The target is a MaoC-like domain-containing protein from Gammaproteobacteria.

Target sequence: MAPNKPRLEQAVTLSQQDFDRFAEISGDHNPIHVDPQYASVTRFGATVSHGMLLFSHLRALIARSWPGATLSMQELMFPAPAYADEALTVIVEARQPDDLFTTRVVKADGSVCLEGRARIHIAEENTP

Starting nanobody, numbered sequentially along the chain: EVQLVESGGGLVQAGGSLRLSCVASGITVETSYLAWYRQPPGNERDWVATIEGDKTTYADSVKGRFTVSRDNAKNTLYLQMNSLEPEDTATYYCWDSYEWIWGQGTLVTVSS

Predicted complex (target, then binder):
């Protein structure tokens, strides 16, 4: 693996259909994620993403960028809600020591929908 | 070792103000990604505000009333809380993203 490390970044926008599909896949049908009428009278005012849907995009970015990488430690929090059709940015960024990364999903206004860190072990050779 | 120590909590009447401090050691607040969280009695910990560099962001429930700032010479993070409401009653924590470390908390009680 090269020194000077990496920052991965990917733009993502999630729709209500994405929330509904994740509910089917995960079995988490909490109405805050899938029922706009229910959500409209909560403090959120609209449906919000599952936290694990946000995390799935982080894991996909890691897997796509570093085939064969493994995670040995992972911590997550979900400070701000992510609403449908918002522009989000998925960020994975190396810290010291080199195998420790911060992992975030952020909104355009800078608020953070997923705060996290992970120890990511990147395979020395990703190509034959 | 990394430590974060909050202070400045106390009892205040609704409409009042308080300033909380978080003194850091082992990290440099100027270059850190820091946040304030709060935990109301019997409830989960809620995000309040984040500062990284010159960028600050706030939870909707505190926008316009709370301000995060820092004093780099004292290595201290501040939370200025104005127009306090009883719903702001909580233990307030500062948190560092890079070290994933919490302070011990400082209790704020807002009476009506």
């Amino acid at each position: 693996m090269a020194p000077n490390k990496p920052r991965l970044e990917q733009a993502v926008t999630l729709s209500q259909q994405d929330f509904d599909r994740f509910a089917e896949i995960s079995g988490d049908h909490n109405p805050i994620h899938v029922d706009p009428q229910y959500a409209s009278v909560t403090r959120f005012g609209a449906t919000v993403s599952h936290g694990m849907l946000l995390f799935s995009h982080l894991r996909a970015l890691i897997a796509r960028s570093w085939p064969g990488a493994t995670l040995s430690m992972q911590e997550l929090m979900f400070p701000a809600p992510a609403y449908a059709d918002e522009a989000l940015t998925v960020i994975v960024e190396a810290r010291q020591p080199d195998d420790l990364f911060t992992t975030r999903v952020v909104k355009a206004d800078g608020s953070v929908c997923l705060e996290g860190r992970a120890r990511i072990h990147i395979a020395e050779e990703n190509t034959p | 070792e990394v430590q974060l120590v909050e202070s400045g909590g106390g009892l205040v009447q609704a409409g009042g103000s308080l300033r909380l401090s978080c003194v850091a050691s082992g990290i440099t607040v100027e270059t850190s990604y820091l946040a304030w969280y709060r935990q109301p009695p019997g409830n989960e910990r809620d995000w309040v505000a984040t500062i990284e560099g010159d960028k600050t962001t706030y939870a909707d429930s505190v926008k316009g009333r709370f301000t995060v700032s820092r004093d780099n010479a004292k290595n201290t993070l501040y939370l200025q809380m104005n127009s306090l409401e009883p719903e702001d009653t909580a233990t307030y924590y500062c948190w560092d993203s890079y070290e994933w470390i919490w302070g011990q908390g400082t209790l704020v009680t807002v009476s009506s």

All the structures and binding effects that follow are predicted by computation, not measured.

Round 1. Y33, in the binder's CDR1, lies against target R104 and hydrogen-bonds to target E115. Is Y33R predicted to be a favorable edit?

Result: Yes, favorable, and the variant becomes the template, the best design so far and the basis for further edits. R33 forms a salt bridge with E115, which probably outweighs the cost of resting against the similarly charged R104.

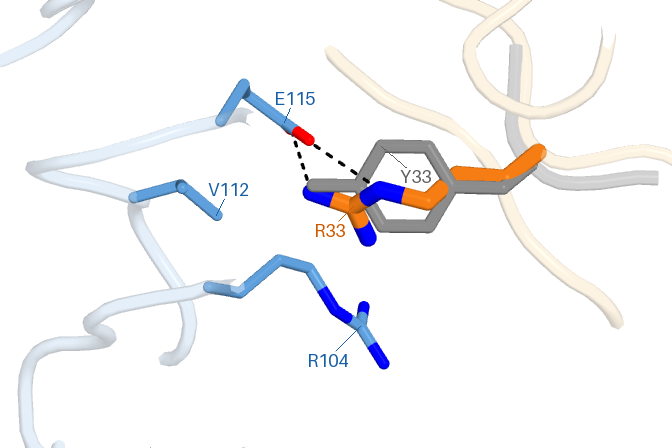
Y33R beside target R104, V112 and E115, with the old side chain gray, the new one orange and target residues blue. Here and below, any dashes link polar atoms that lie close in one sampled model; the discussion ignores those that don't recur across predictions.

Round 2. In the binder's CDR3, W95 rests on target M77 and E115. Binder W100 hydrogen-bonds to target E75 and lies across the target strand residues E75 to M77 and E115 to R117. Is the design expected to bind worse after W95Y+W100L?

Result: Yes, far worse, and the template stays. No reliable pose emerges. Shrinking both tryptophans probably uncovers too much of the strands, though neither edit can be singled out here.

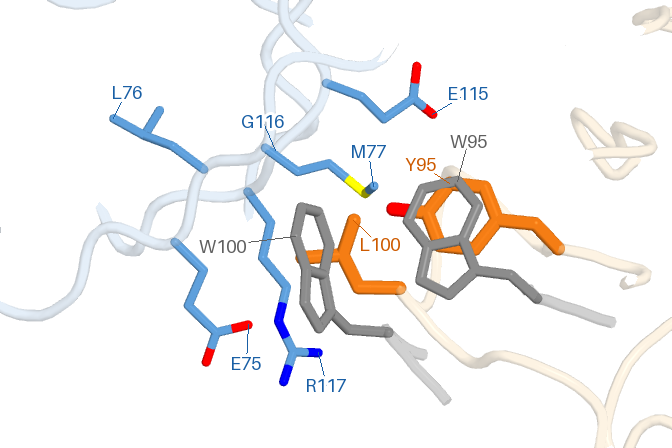
W95Y+W100L with target E75 to M77 and E115 to R117.

Round 3. Binder W95 again covers target M77 and E115. True or false: W95L alone is predicted to favor binding.

Result: False; it would strongly disfavor binding, and the model cannot place the binder with confidence. Leucine is hydrophobic too, so what is missing is probably the breadth of the flat indole ring.

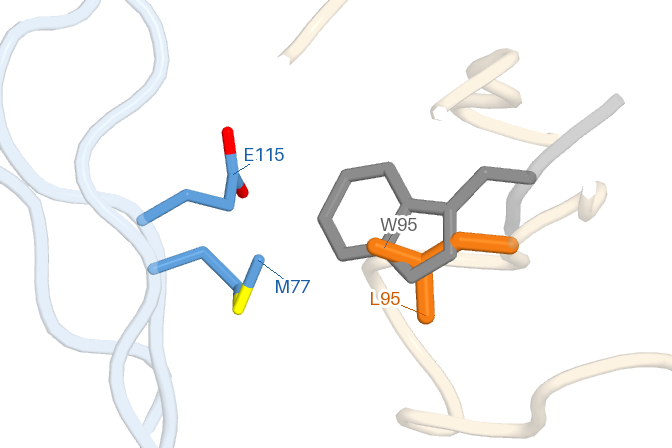
W95L next to target M77 and E115.

Round 4. E52, in the binder's CDR2, makes a salt bridge with target R104. What is E52T likely to do to predicted binding?

Result: Likely nothing, so the template is unchanged. T52 has no lasting contact with the target. The lost bridge apparently contributes little, perhaps because water competes for both charges.

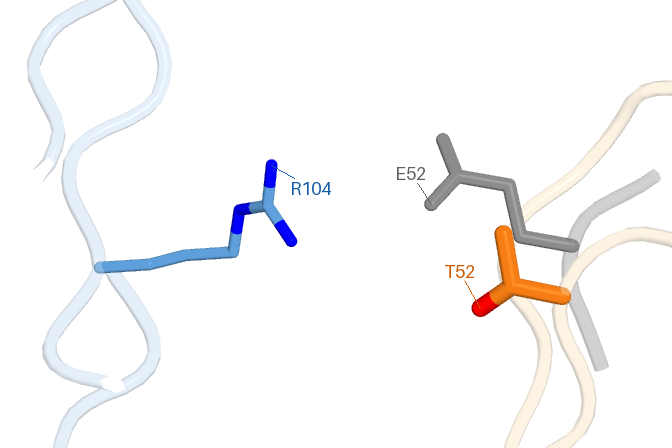
E52T near target R104.

Round 5. Y98, in the binder's CDR3, leans on target R95 and T102 and makes a backbone hydrogen bond to target R117. Is Y98R predicted to be favorable?

Result: Neutral, neither favorable nor harmful, and it is not kept. R98 gives up those contacts and sits near the positive R95. Binder W47 and T57 gain packing against target A80 and S111, respectively, while other contacts fade, so the interface may simply readjust.

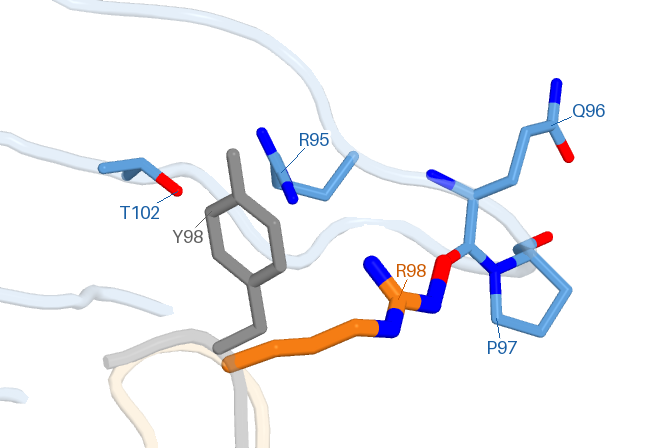
Y98R with target R95, Q96, P97 and T102.

Round 6. Y98P removes the same binder ring from target R95 and T102. Should we expect worse binding than the template's?

Result: No, predicted binding is about the same, and the template stands. P98 makes a backbone hydrogen bond to R95. With two such different replacements tolerated, the tyrosine looks dispensable.

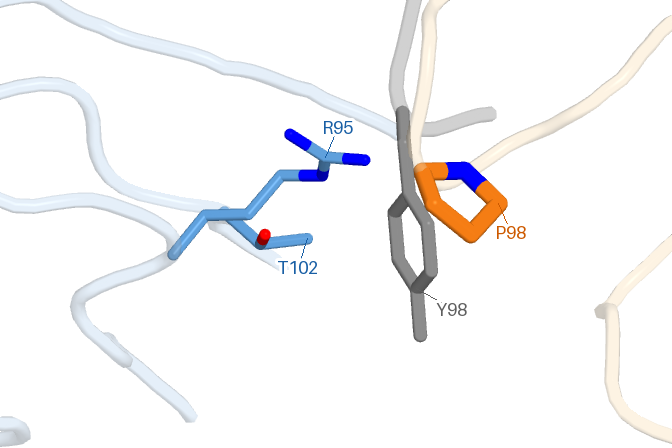
Y98P beside target R95 and T102.

Round 7. Binder R33 pairs with target E115, and binder W100 spans the strands around target E75. True or false: R33Y+W100F is expected to favor binding.

Result: False; it would disfavor binding heavily, leaving no dependable pose. Tyrosine undoes the earlier gain, and phenylalanine lacks the indole NH that can donate a hydrogen bond to E75. The two losses may add up.

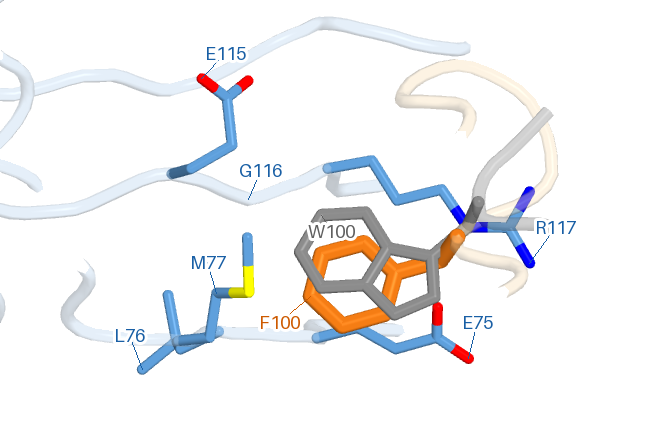
W100F with target E75 to M77 and E115 to R117.

Round 8. Binder Y98 touches target R95 and T102, while binder W100 bonds to target E75. What is Y98R+W100Y likely to do in the model?

Result: Likely diminish binding greatly, with no convincing placement. Y98R alone is neutral, so suspicion falls on W100Y. Tyrosine can donate a hydrogen bond, but from a different position on a smaller ring.

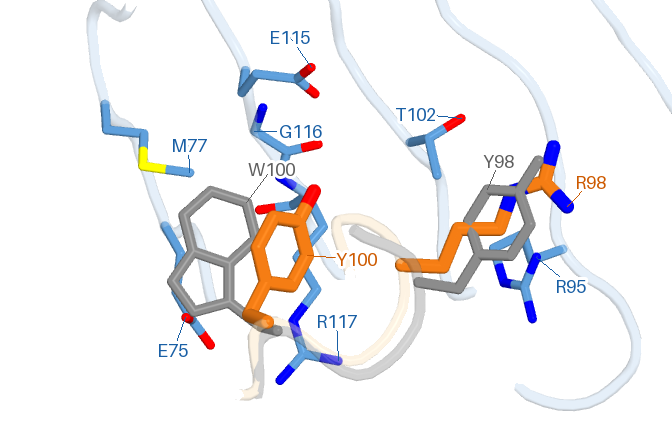
Y98R+W100Y laid onto the earlier design's pose, with target E75, M77, R95, T102 and E115 to R117.

Round 9. Take the same binder pair, Y98 by target R95 and W100 on the target strands. Is Y98F+W100H predicted to be favorable?

Result: No, highly unfavorable, and the pose is uncertain. Y98F only removes a hydroxyl at a tolerant position, making histidine the likelier culprit. It offers a ring NH but much less surface than tryptophan.

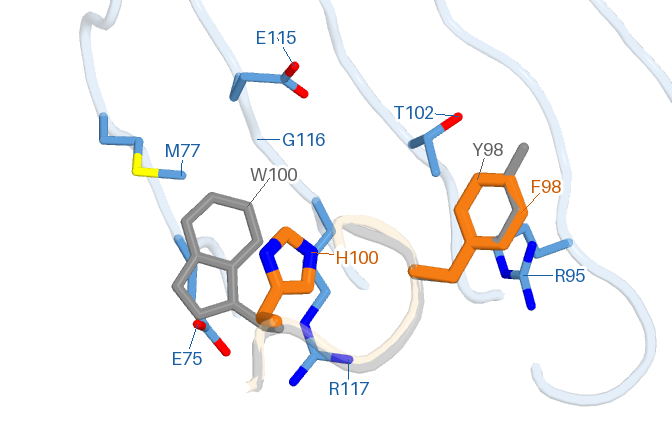
Y98F+W100H laid onto the earlier design's pose, with target E75, M77, R95, T102 and E115 to R117.

Round 10. Now only binder W100 changes, with its bond to target E75 and its packing on the strands. Does W100L give a worse predicted binder?

Result: Yes, much worse, with no trustworthy pose. This edit is damaging by itself, presumably because leucine supplies neither a broad flat face nor a side-chain hydrogen bond.

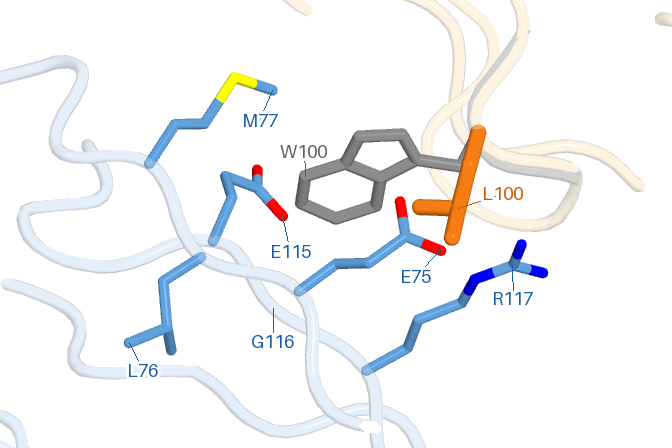
W100L laid onto the earlier design's pose, with target E75 to M77 and E115 to R117.

Round 11. Binder R33 and W100 both touch target E115, one by a salt bridge and one by packing. True or false: R33K+W100L is predicted to favor binding.

Result: False; it would sharply disfavor binding, and no pose is well supported. W100L already does this alone, so we cannot tell whether lysine can stand in for arginine.

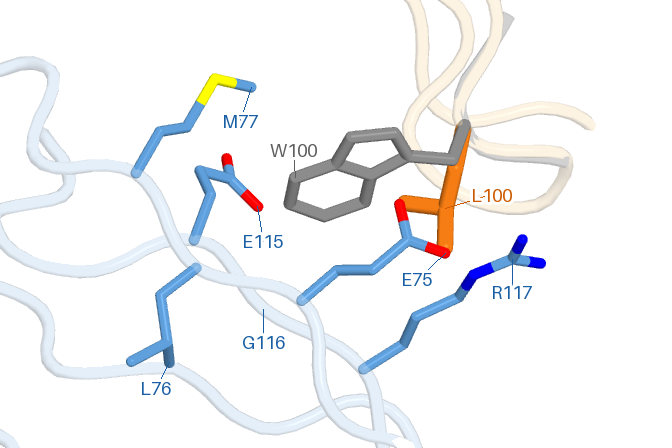
W100L laid onto the earlier design's pose, with target E75 to M77 and E115 to R117.

Round 12. T57, in the binder's CDR2, rests on the target loop at G110, and binder W100 lies against target E75 and E115. What is T57R+W100K likely to do to computed binding?

Result: Likely diminish it severely; the model finds no settled pose. Lysine could in principle pair with either glutamate, but a thin, flexible chain is probably a poor substitute for the ring. The effect of T57R cannot be separated.

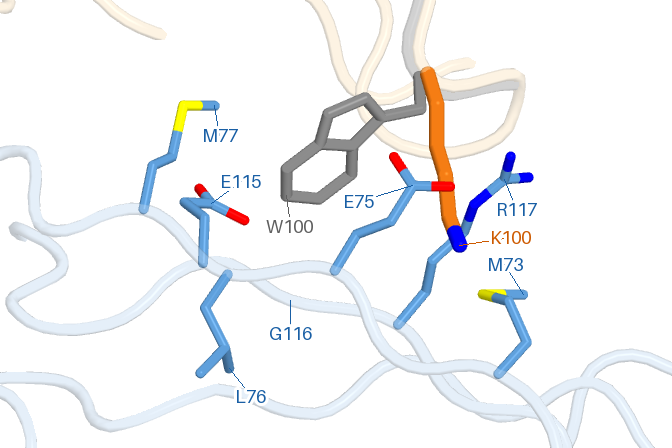
W100K laid onto the earlier design's pose, with target M73, E75 to M77 and E115 to R117.

Round 13. S97, in the binder's CDR3, only grazes target E115. Is S97A predicted to be favorable?

Result: Yes, favorable, and it joins R33 in the new template. A97 just brushes target E115 and R117, so the contacts do not explain the gain. Removing a hydroxyl that is costly to bury is one possibility.

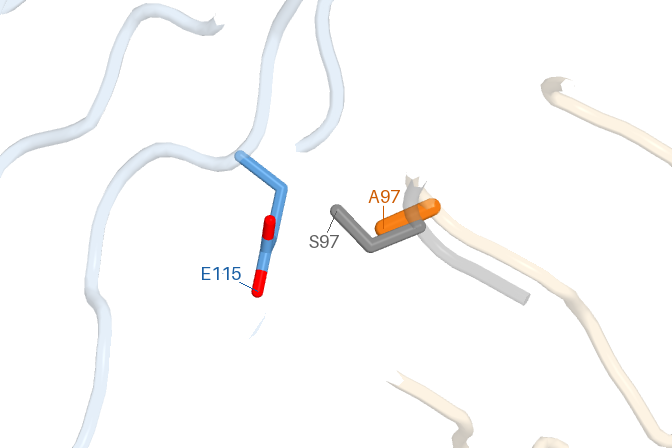
S97A near target E115.

Round 14. Binder R33 reaches past target R104 to its salt bridge with target E115. Is the design expected to bind worse after R33N?

Result: Yes, far worse, without a credible pose, and the template holds. Asparagine avoids repulsion from R104, but it is uncharged and probably too short to reach E115, as both arginine and tyrosine do.

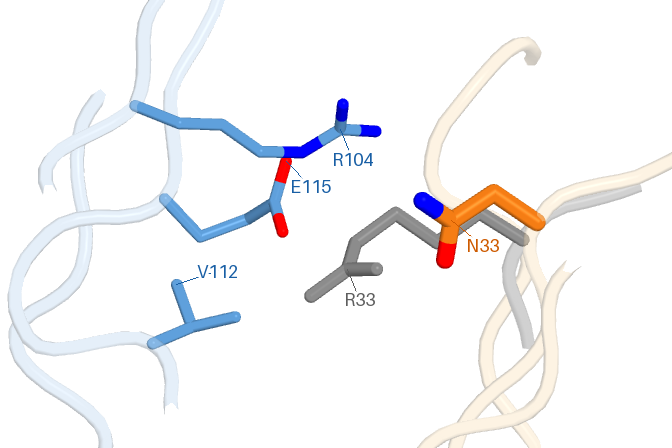
R33N with target R104, V112 and E115.

Round 15. Binder T57 sits against target G110 and S111, and binder W100 covers the strands and bonds to target E75. True or false: T57N+W100F is predicted to favor binding.

Result: False; it would disfavor binding, though a pose survives. N57 hydrogen-bonds to the backbone of target D109 and still touches G110. F100 keeps part of the strand packing but loses the E75 hydrogen bond and its contact with target M77 and E115. That plausibly explains the decline, although neither edit is tested alone.

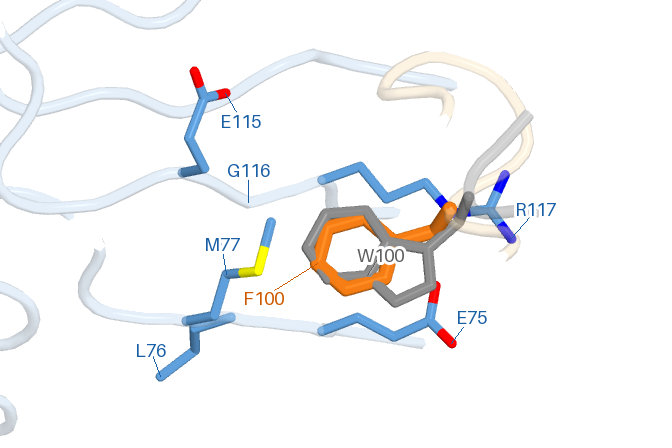
W100F against target E75 to M77 and E115 to R117.

Round 16. Binder E52 pairs with target R104, and binder Y98 lies on target R95 and T102. What is E52D+Y98E likely to do to predicted binding?

Result: Likely enhance it, and both edits enter the template. The shorter D52 hardly reaches R104, while E98 forms a salt bridge with R95. This new charge pair is the plausible source of the gain, since losing the bridge at 52 was neutral before, but no variant isolates it.

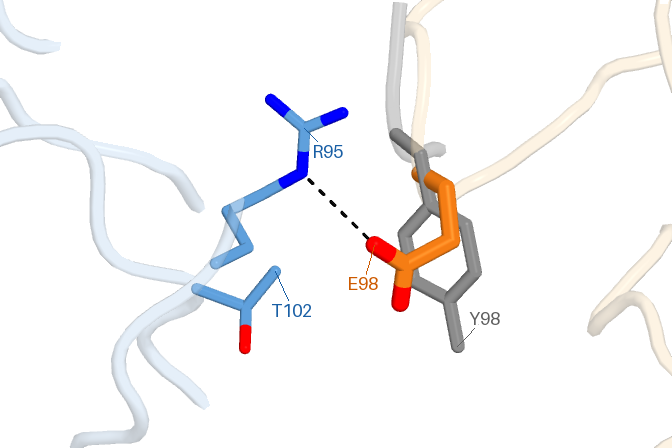
Y98E beside target R95 and T102.

Round 17. Binder W100 still bonds to target E75 and packs against target M77 and E115 to R117. Is W100E predicted to be favorable?

Result: No, very unfavorable, with no reliable pose. Although R117 is nearby, the edit removes the ring and brings a negative charge toward E75 and E115, which probably repel it.

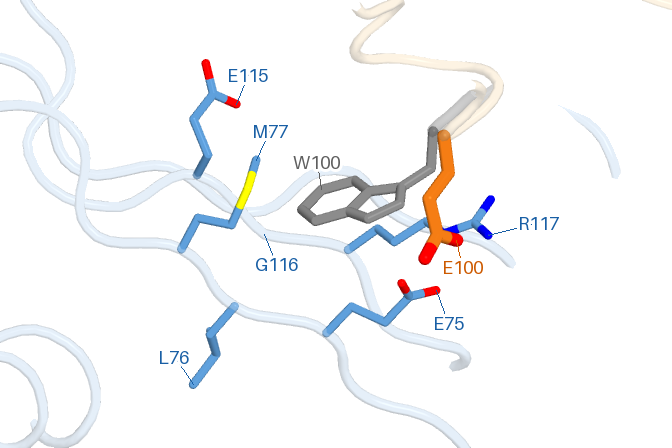
W100E laid onto the earlier design's pose, with target E75 to M77 and E115 to R117.

Round 18. Binder R33 lies along target R104 and pairs with target E115. Does R33P make a worse predicted binder than the template?

Result: Yes, far worse, and the template stays. The binder shifts, with P33 now against target R95 and binder E44 forming a salt bridge with target R43. Proline cannot replace the bridge to E115 and may also distort CDR1, and the new contacts apparently do not compensate.

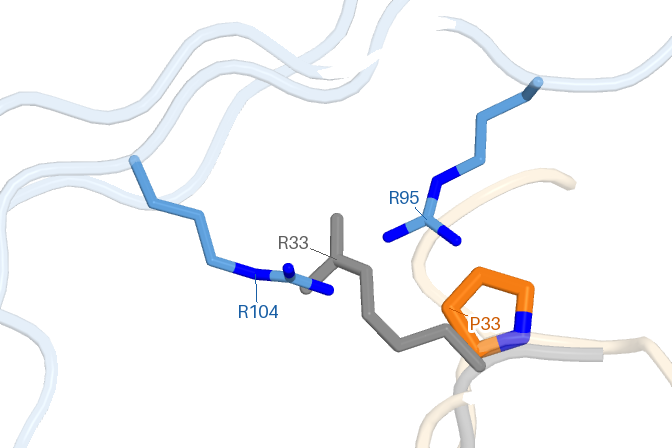
R33P with target R95 and R104, the old binder laid onto the new pose.

The best design carries Y33R+E52D+S97A+Y98E. It is predicted to bind far better than the starting nanobody, with moderate confidence in the modeled interface.

Final sequence: EVQLVESGGGLVQAGGSLRLSCVASGITVETSRLAWYRQPPGNERDWVATIDGDKTTYADSVKGRFTVSRDNAKNTLYLQMNSLEPEDTATYYCWDAEEWIWGQGTLVTVSS

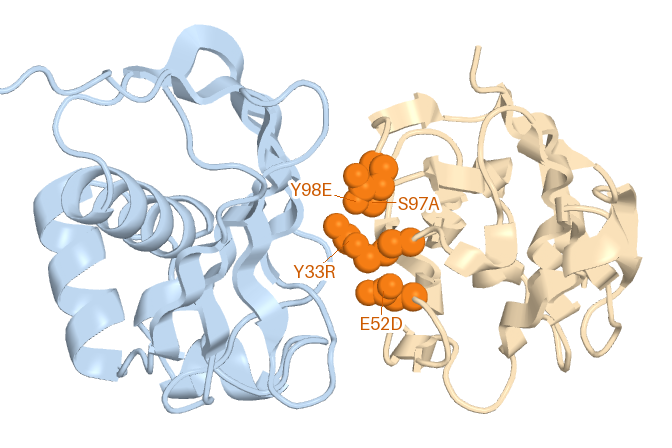
The whole final complex, with the target pale blue, the binder pale orange and the side chains that differ from the start as orange spheres.

So what does this target want? Above all, the predictions favor tryptophan at binder positions 95 and 100, covering the strands around target M77 and E115, with W100 also hydrogen-bonding to target E75. Every design that replaces either one fares worse, whether the substitute is aliphatic, charged or a smaller ring.

Around that core, they favor a long, positive side chain at binder position 33, where arginine reaches target E115; asparagine and proline there are best avoided. Alanine is preferred to serine at 97. Binder positions 52 and 98 are tolerant, and the favored pairing is aspartate at 52 with glutamate at 98, the latter facing target R95.

The remaining modeled contacts come from binder Y37 and W102 on target M77, binder W47 on target P79 and A80, and binder K55 and T57 along the target loop from D109 to S111. None is edited alone, so their individual importance remains open.